Researcher: The starting design is a 73-residue minibinder against a putative auto-transporter adhesin head GIN domain-containing protein from Cytophagales.

Target: MPFAILALSGCSLDDITGNGPIINESRVVDDFHSIRLQIEADVYLLQDDEQTLRVETHENLLSIVDTYVSNGELIIKSNHNIKRARRLKVYISAPDFQNITLTGSGDIESENCLDLDNLNLKITGSGKINLCGMVDSLTASISGSGDINSYGLNAKDVDASLSGSGNIKVTAEESLTIKISGSGDVYYKGDPQINSKISGSGRVIRTY

Starting binder: SNSPEMEYNLAMRLMPDIAKLTGMKDSREIQREARKLYKKLMKIMKENGEDDNASEEELMERLRKLLEEYVKQ

Modelled complex:
Amino acid sequence: MPFAILALSGCSLDDITGNGPIINESRVVDDFHSIRLQIEADVYLLQDDEQTLRVETHENLLSIVDTYVSNGELIIKSNHNIKRARRLKVYISAPDFQNITLTGSGDIESENCLDLDNLNLKITGSGKINLCGMVDSLTASISGSGDINSYGLNAKDVDASLSGSGNIKVTAEESLTIKISGSGDVYYKGDPQINSKISGSGRVIRTY
Amino acid sequence: SNSPEMEYNLAMRLMPDIAKLTGMKDSREIQREARKLYKKLMKIMKENGEDDNASEEELMERLRKLLEEYVKQ
């Protein structure tokens, strides 16, 4: 690999705009129980016994949207900067979801209501996660300005951590532990035992 | 129609029926059972090729019948 070529490509050779017809492509990957989204895409999760993966986007983006499994984690990424896409959707079905990690500005939502034991939600950046269902233990964390909306996700125990200016919305039945560093807010429904630590101007707000 | 909102709404409406017929006391367990029954009905309807046109009341009636069958077993 000639080093000079990499140094000289400071231009955005990676910048791609979605063009051409919208194509649906089914993909087969190894079994996974967790998801890492690293691009600006709309991801739709369905809990089902059968695992499936389908990418719906412009023809020229299909080959650059990479989906693969590493250590039980489905990674959705691109080696190119996608400047603009009118349609970039990823449909995922699987029996279980343990970790959902969003890096950047994509969106993840559930198509049906989930029934899970332990779920970890993590946003680094400005993306959004919106889930429905029931979970025994929920860990929700944001580093940045993203949003987690899990009002529709009924949890027994919740651990919510917010670093930055985003928002976390949860429903907790028994316990809610909150850490806020910055100006973001945690909203909650339910009547849990609450333990919070706030560093900054963020707030903990009960919603009925 | 099959949606997260419909699942929640019908599950909440079914909870008193489940509590009465099963004797269950824990509201969280009752809700989980209600949602399981909803998902079971949706699967049955899909396997039968039924259109997703059913009203909330039609689905609720079918859920109550399904609950009665479940309890008899």

How does it sit?

Modeller: All structures and changes in binding here are computed, reflecting how a prediction model rates each variant's interface, with nothing measured. On the binder's first helix, Pro4 and Glu7 rest against the target's Cys113. On its second, Gln31 and Arg35 lie against target Met134, while Arg28 forms salt bridges with Asp136 and Glu173, and Arg32 with Asp115 and Asp136. Residues numbered above 100 are always the target's.

Researcher: What do R28D and R32W do in the first round?

Modeller: The variant scores far below the start, and no reliable pose emerges. Both arginines faced acidic side chains. Aspartate brings a like charge and tryptophan cannot form a salt bridge, so lost charge pairing is a likely cause.

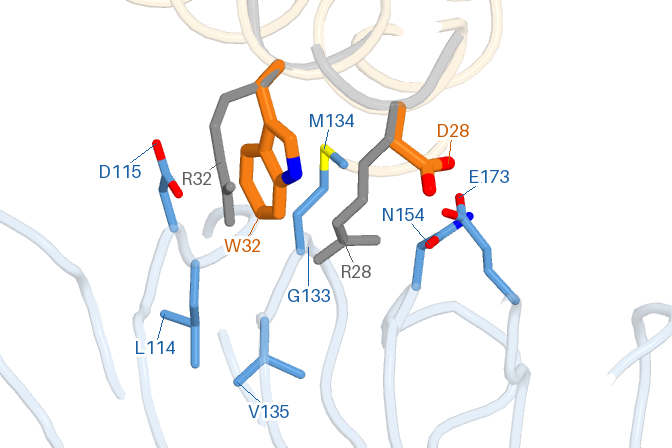
R28D and R32W laid onto the earlier pose near Asp115, Met134 and Glu173, with old side chains gray, new ones orange and target residues blue. In every panel, a dashed line is a polar contact in that particular model; the text goes by what most predictions agree on, which may be fewer bonds.

Researcher: And R35Q with K36Y?

Modeller: They are expected to hurt badly, leaving the binder's placement uncertain. Arg35 lay against Met134, while Lys36 only grazed Asp115. Glutamine may cover the methionine less well, but the contacts don't explain so large a drop.

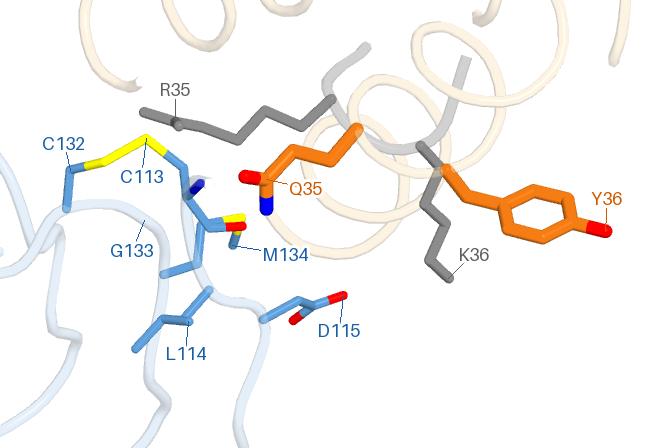
R35Q and K36Y near Asp115 and Met134.

Researcher: What about P4V and R32L?

Modeller: This also scores far below the start, without a dependable pose. Pro4 touched Cys113 and Cys132. Arg32 had its salt bridges and a hydrogen bond to the Leu116 backbone, none of which a leucine side chain can supply.

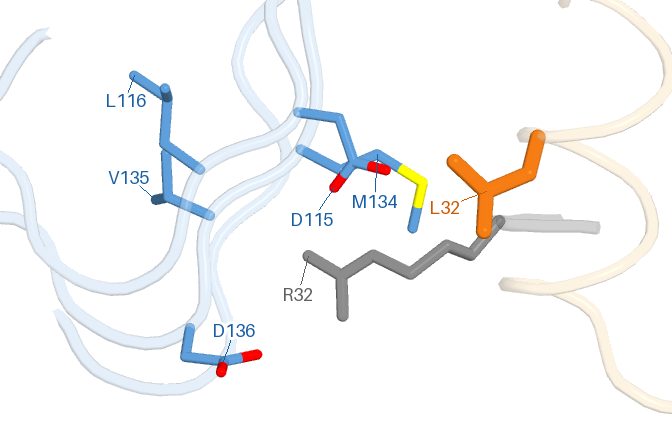
R32L beside Asp115, Leu116 and Asp136.

Researcher: How do R28K and K43R fare?

Modeller: They are expected to hurt greatly, and the model cannot settle on a pose. Lys43 scarcely met target Asp49, which makes position 28 the likelier cause. Lysine keeps the charge but lacks arginine's broad guanidinium group, which bridged the acids and hydrogen-bonded to Asn154 and the Val135 backbone.

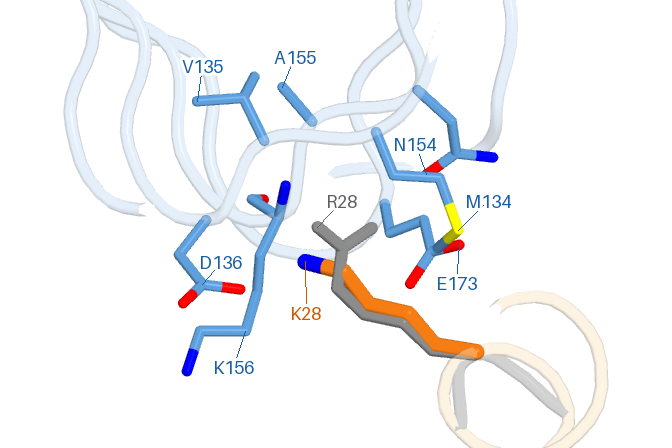
R28K laid onto the earlier pose near Val135, Asp136 and Glu173.

Researcher: And Q31M with R35I?

Modeller: That pair scores far above the start and becomes the running best. Both positions still touch Met134, now with hydrophobic side chains that plausibly suit its nonpolar surface better. Binder Glu7 gains a hydrogen bond to the Cys113 backbone, while Arg28 loses one to the Asn154 backbone. The two substitutions' shares can't be separated.

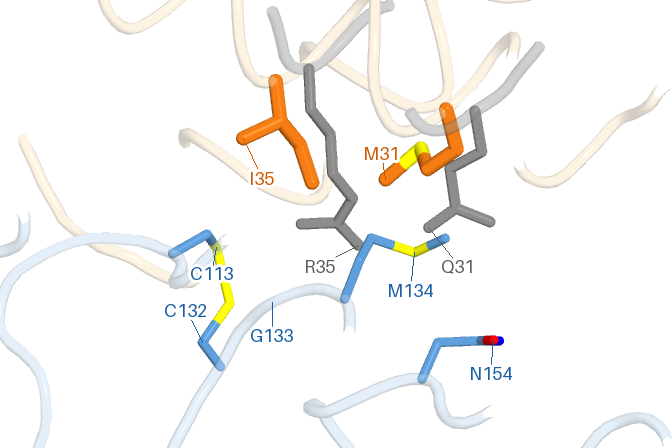
Q31M and R35I around Met134, with Cys113 and Asn154.

Researcher: Building on that, what of R32L and I35H?

Modeller: They are expected to hurt severely, and no trustworthy pose remains. Leucine again removes the salt bridges to Asp115 and Asp136, while histidine puts a polar ring where isoleucine met Met134. Either could be responsible.

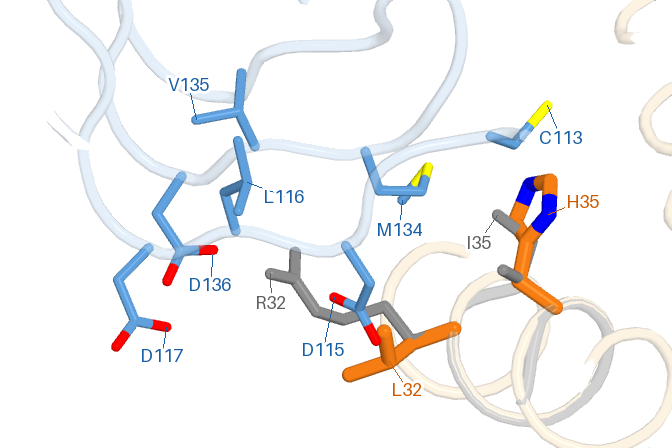
R32L and I35H laid onto the earlier pose near Asp115, Met134 and Asp136.

Researcher: How about P4Q and R32F?

Modeller: The result scores far below the running best, with its position unresolved. Pro4 was nestled against Glu111, Asn112 and Cys132, where flexible, polar glutamine may fit less well. Phenylalanine offers Arg32's acidic partners no charge.

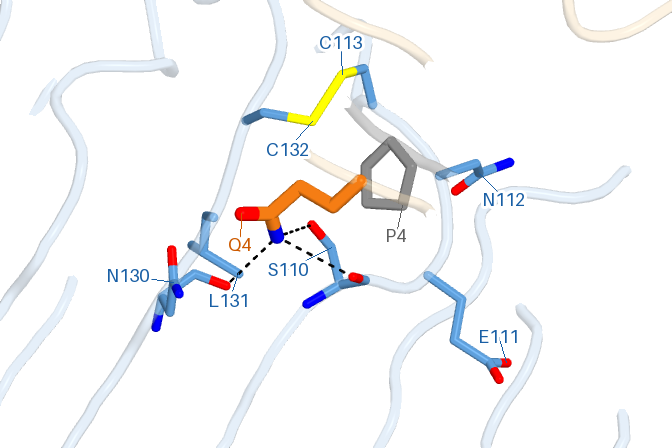
P4Q near Glu111, Asn112 and Cys132.

Researcher: What happens with E7Q and R32Y?

Modeller: They are expected to hurt, though less drastically. The pose shifts, and Gln7 hydrogen-bonds along the target backbone from Ser110 to Cys113. Tyr32 still touches Asp115 and Met134 but loses the salt bridges, and the new hydrogen bonds apparently don't compensate.

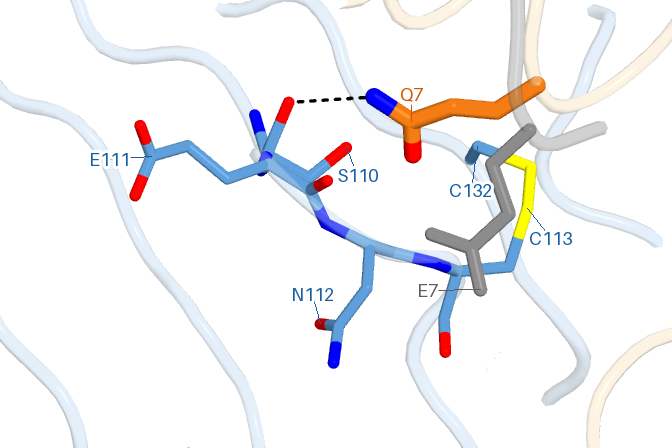
E7Q beside Ser110 through Cys113, with the old binder laid onto the new pose.

Researcher: And E7L with A11K?

Modeller: This variant scores above the running best and replaces it. Leu7 gives up glutamate's backbone hydrogen bond and lies against Glu111, Asn112 and Cys132. Ala11 had no lasting contact, whereas Lys11 stretches across Cys113 and Cys132 to hydrogen-bond with Asn154 and the backbones of Gly133 and Gly152. Its amine suits backbone carbonyls, though either substitution could drive the gain. The binder also shifts, bringing Pro4 and Glu5 to Asn130.

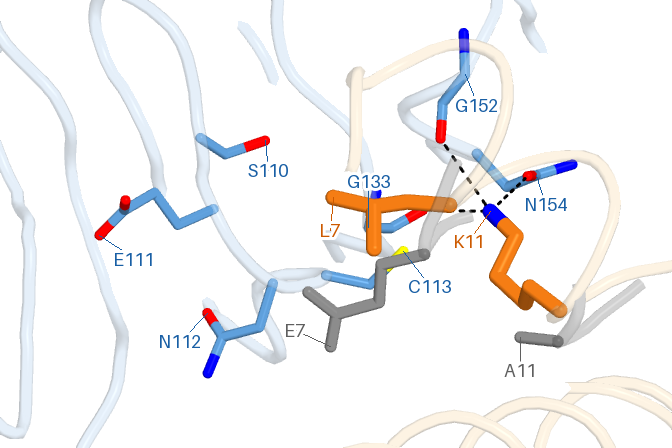
E7L and A11K near Asn112, Gly133, Gly152 and Asn154, with the old binder laid onto the new pose.

Researcher: What do L7I and M12F do?

Modeller: They score far below the new running best. Ile7 keeps Cys132 but loses Glu111 and Asn112, and Phe12 finds no stable partner where Met12 brushed Asn154. The pose moves, breaking Glu5's hydrogen bond to Asn130. Isoleucine branches closer to the backbone than leucine, so shape may matter here.

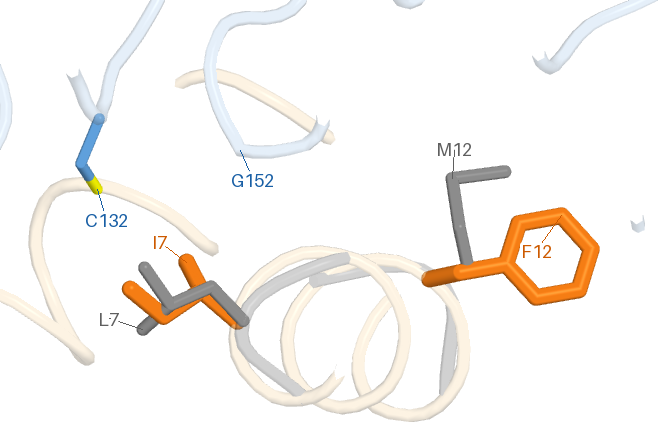
L7I and M12F near Cys132 and Gly152, with the old binder laid onto the new pose.

Researcher: Then R28H and K39N?

Modeller: These are expected to hurt. His28 still touches Met134 and Lys156, but the salt bridges and the Val135 hydrogen bond disappear, probably because histidine is shorter and mostly neutral. Asn39 trades a hydrogen bond with target Gln47 for one to the Cys113 backbone, and the pose shifts.

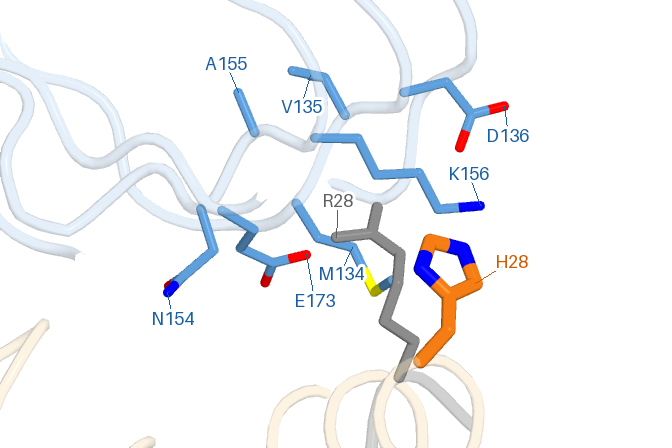
R28H near Met134, Asp136, Lys156 and Glu173.

Researcher: What about E5S and L7R?

Modeller: The pair scores far below the running best. Ser5 loses Glu5's hydrogen bond to Asn130. Arg7 keeps leucine's neighbours and adds a salt bridge to Glu109 and hydrogen bonds to the Ser110 and Glu111 backbones. The lost Asn130 link or the cost of burying a charge might outweigh those additions.

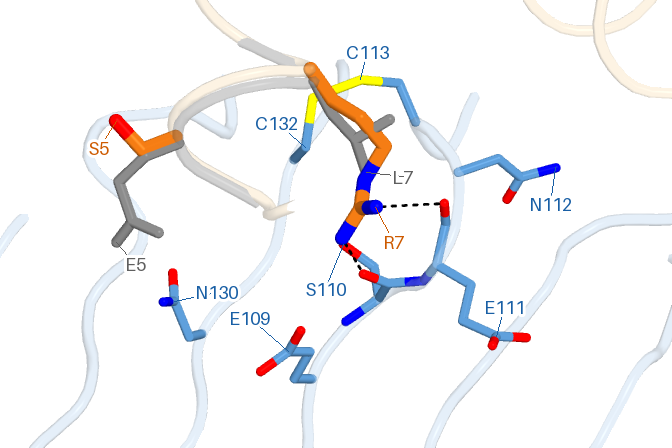
E5S and L7R near Glu109, Ser110, Glu111 and Asn130.

Researcher: And R28Y with I35V?

Modeller: They are expected to hurt heavily, and no convincing pose is found. Tyrosine cannot replace Arg28's charge pairing. Ile35 by now contacts Cys113, Gly133 and Met134, a space the smaller valine may underfill.

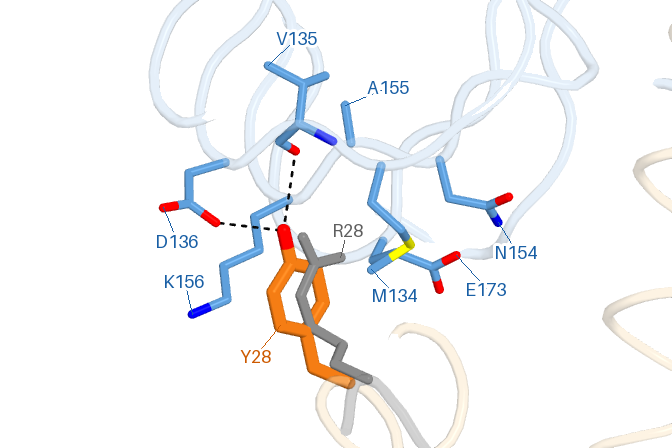
R28Y near Met134, Asp136 and Glu173.

Researcher: How do Y8N and M42Q fare?

Modeller: They are expected to help, and both join the running best. Asn8 touches Gly152, as tyrosine did. Met42 had no persistent contact, but Gln42 hydrogen-bonds to Asn112 and the Glu111 backbone. An amide suits that polar loop and may explain the gain, although Asn8 could contribute.

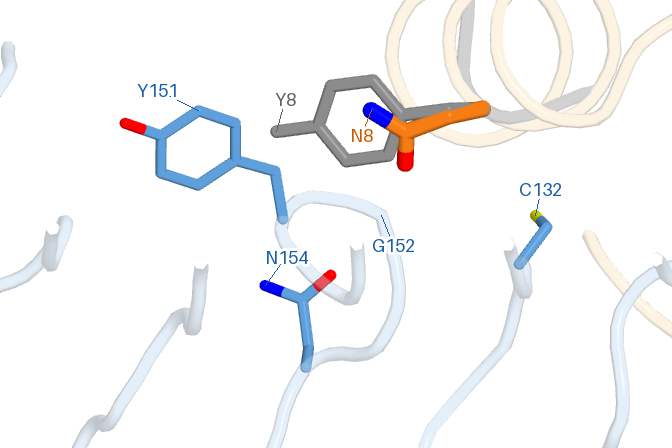
Y8N near Tyr151, Gly152 and Asn154.

Researcher: What of L7E and Q42M?

Modeller: Restoring those starting residues scores far below the running best. Met42 loses the loop hydrogen bonds. Glu7 regains its bond to the Cys113 backbone but leaves Glu111 and Cys132, while Pro4 pulls away from Glu109, Asn130 and Leu131.

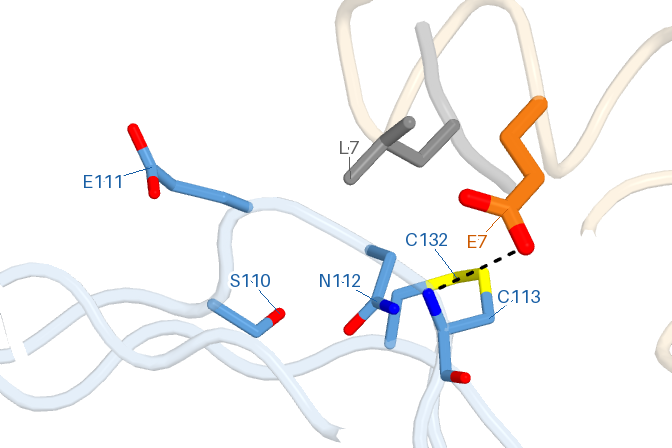
L7E near Glu111, Asn112, Cys113 and Cys132.

Researcher: And K11E with R28L?

Modeller: That combination is expected to hurt. Glu11 still touches Cys113 but loses lysine's hydrogen bonds, as a carboxylate cannot donate to carbonyls. Leu28 keeps only Met134. It escapes Arg28's closeness to the positive Lys156, but forfeits the salt bridges.

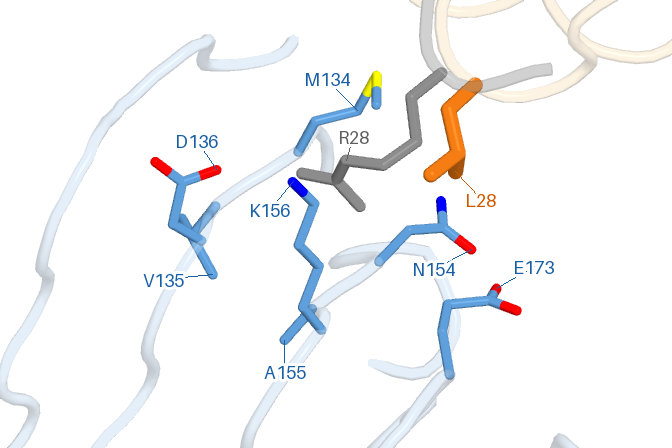
R28L near Met134, Asp136, Lys156 and Glu173.

Researcher: What do L7E and R28M give?

Modeller: They score far below the running best. Met28 touches only Met134, leaving the acids without arginine's charge. Glu7 keeps leucine's neighbours and hydrogen-bonds to Ser110 and the Asn112 backbone, but a negative charge near Glu111 may be unwelcome.

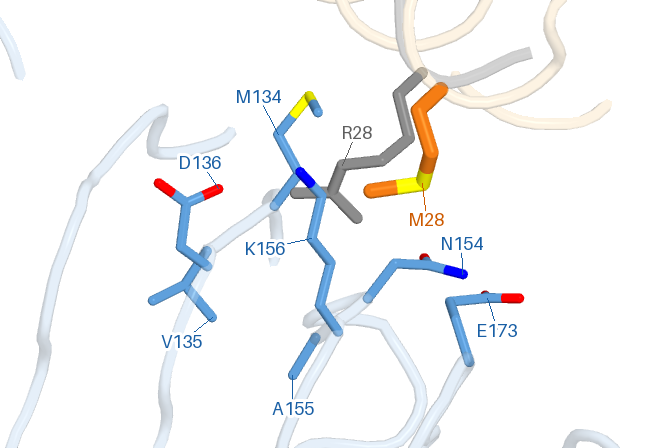
R28M near Met134, Asp136 and Glu173.

Researcher: Which design comes out best overall?

Modeller: The one carrying E7L, Y8N, A11K, Q31M, R35I and M42Q. It scores far above the start, with a confidently predicted interface.

Final binder: SNSPEMLNNLKMRLMPDIAKLTGMKDSREIMREAIKLYKKLQKIMKENGEDDNASEEELMERLRKLLEEYVKQ

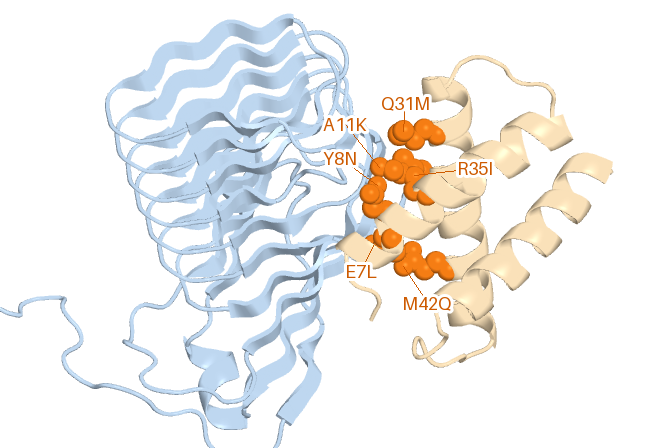
The final complex, with the target pale blue, the binder pale orange and side chains that differ from the start as orange spheres.

Researcher: So what does this target want from a binder?

Modeller: The predictions favor a hydrophobic centre with polar anchors around it. Binder Met31 and Ile35 cover Met134, and Leu7 lies against Cys132 and the neighbouring loop. Arg28 pairs with Asp136 and Glu173, and Arg32 with Asp115. Lys11 donates hydrogen bonds around Gly133, Gly152 and Asn154, Gln42 bonds to Glu111 and Asn112, and Pro4 and Glu5 meet Asn130.

They disfavor replacing either arginine, even with lysine at 28, putting a charge or isoleucine at 7, and shrinking position 35 or making it polar. Extra polar contacts alone don't guarantee a better prediction. Since every round changes two residues, these preferences for individual positions remain inferences.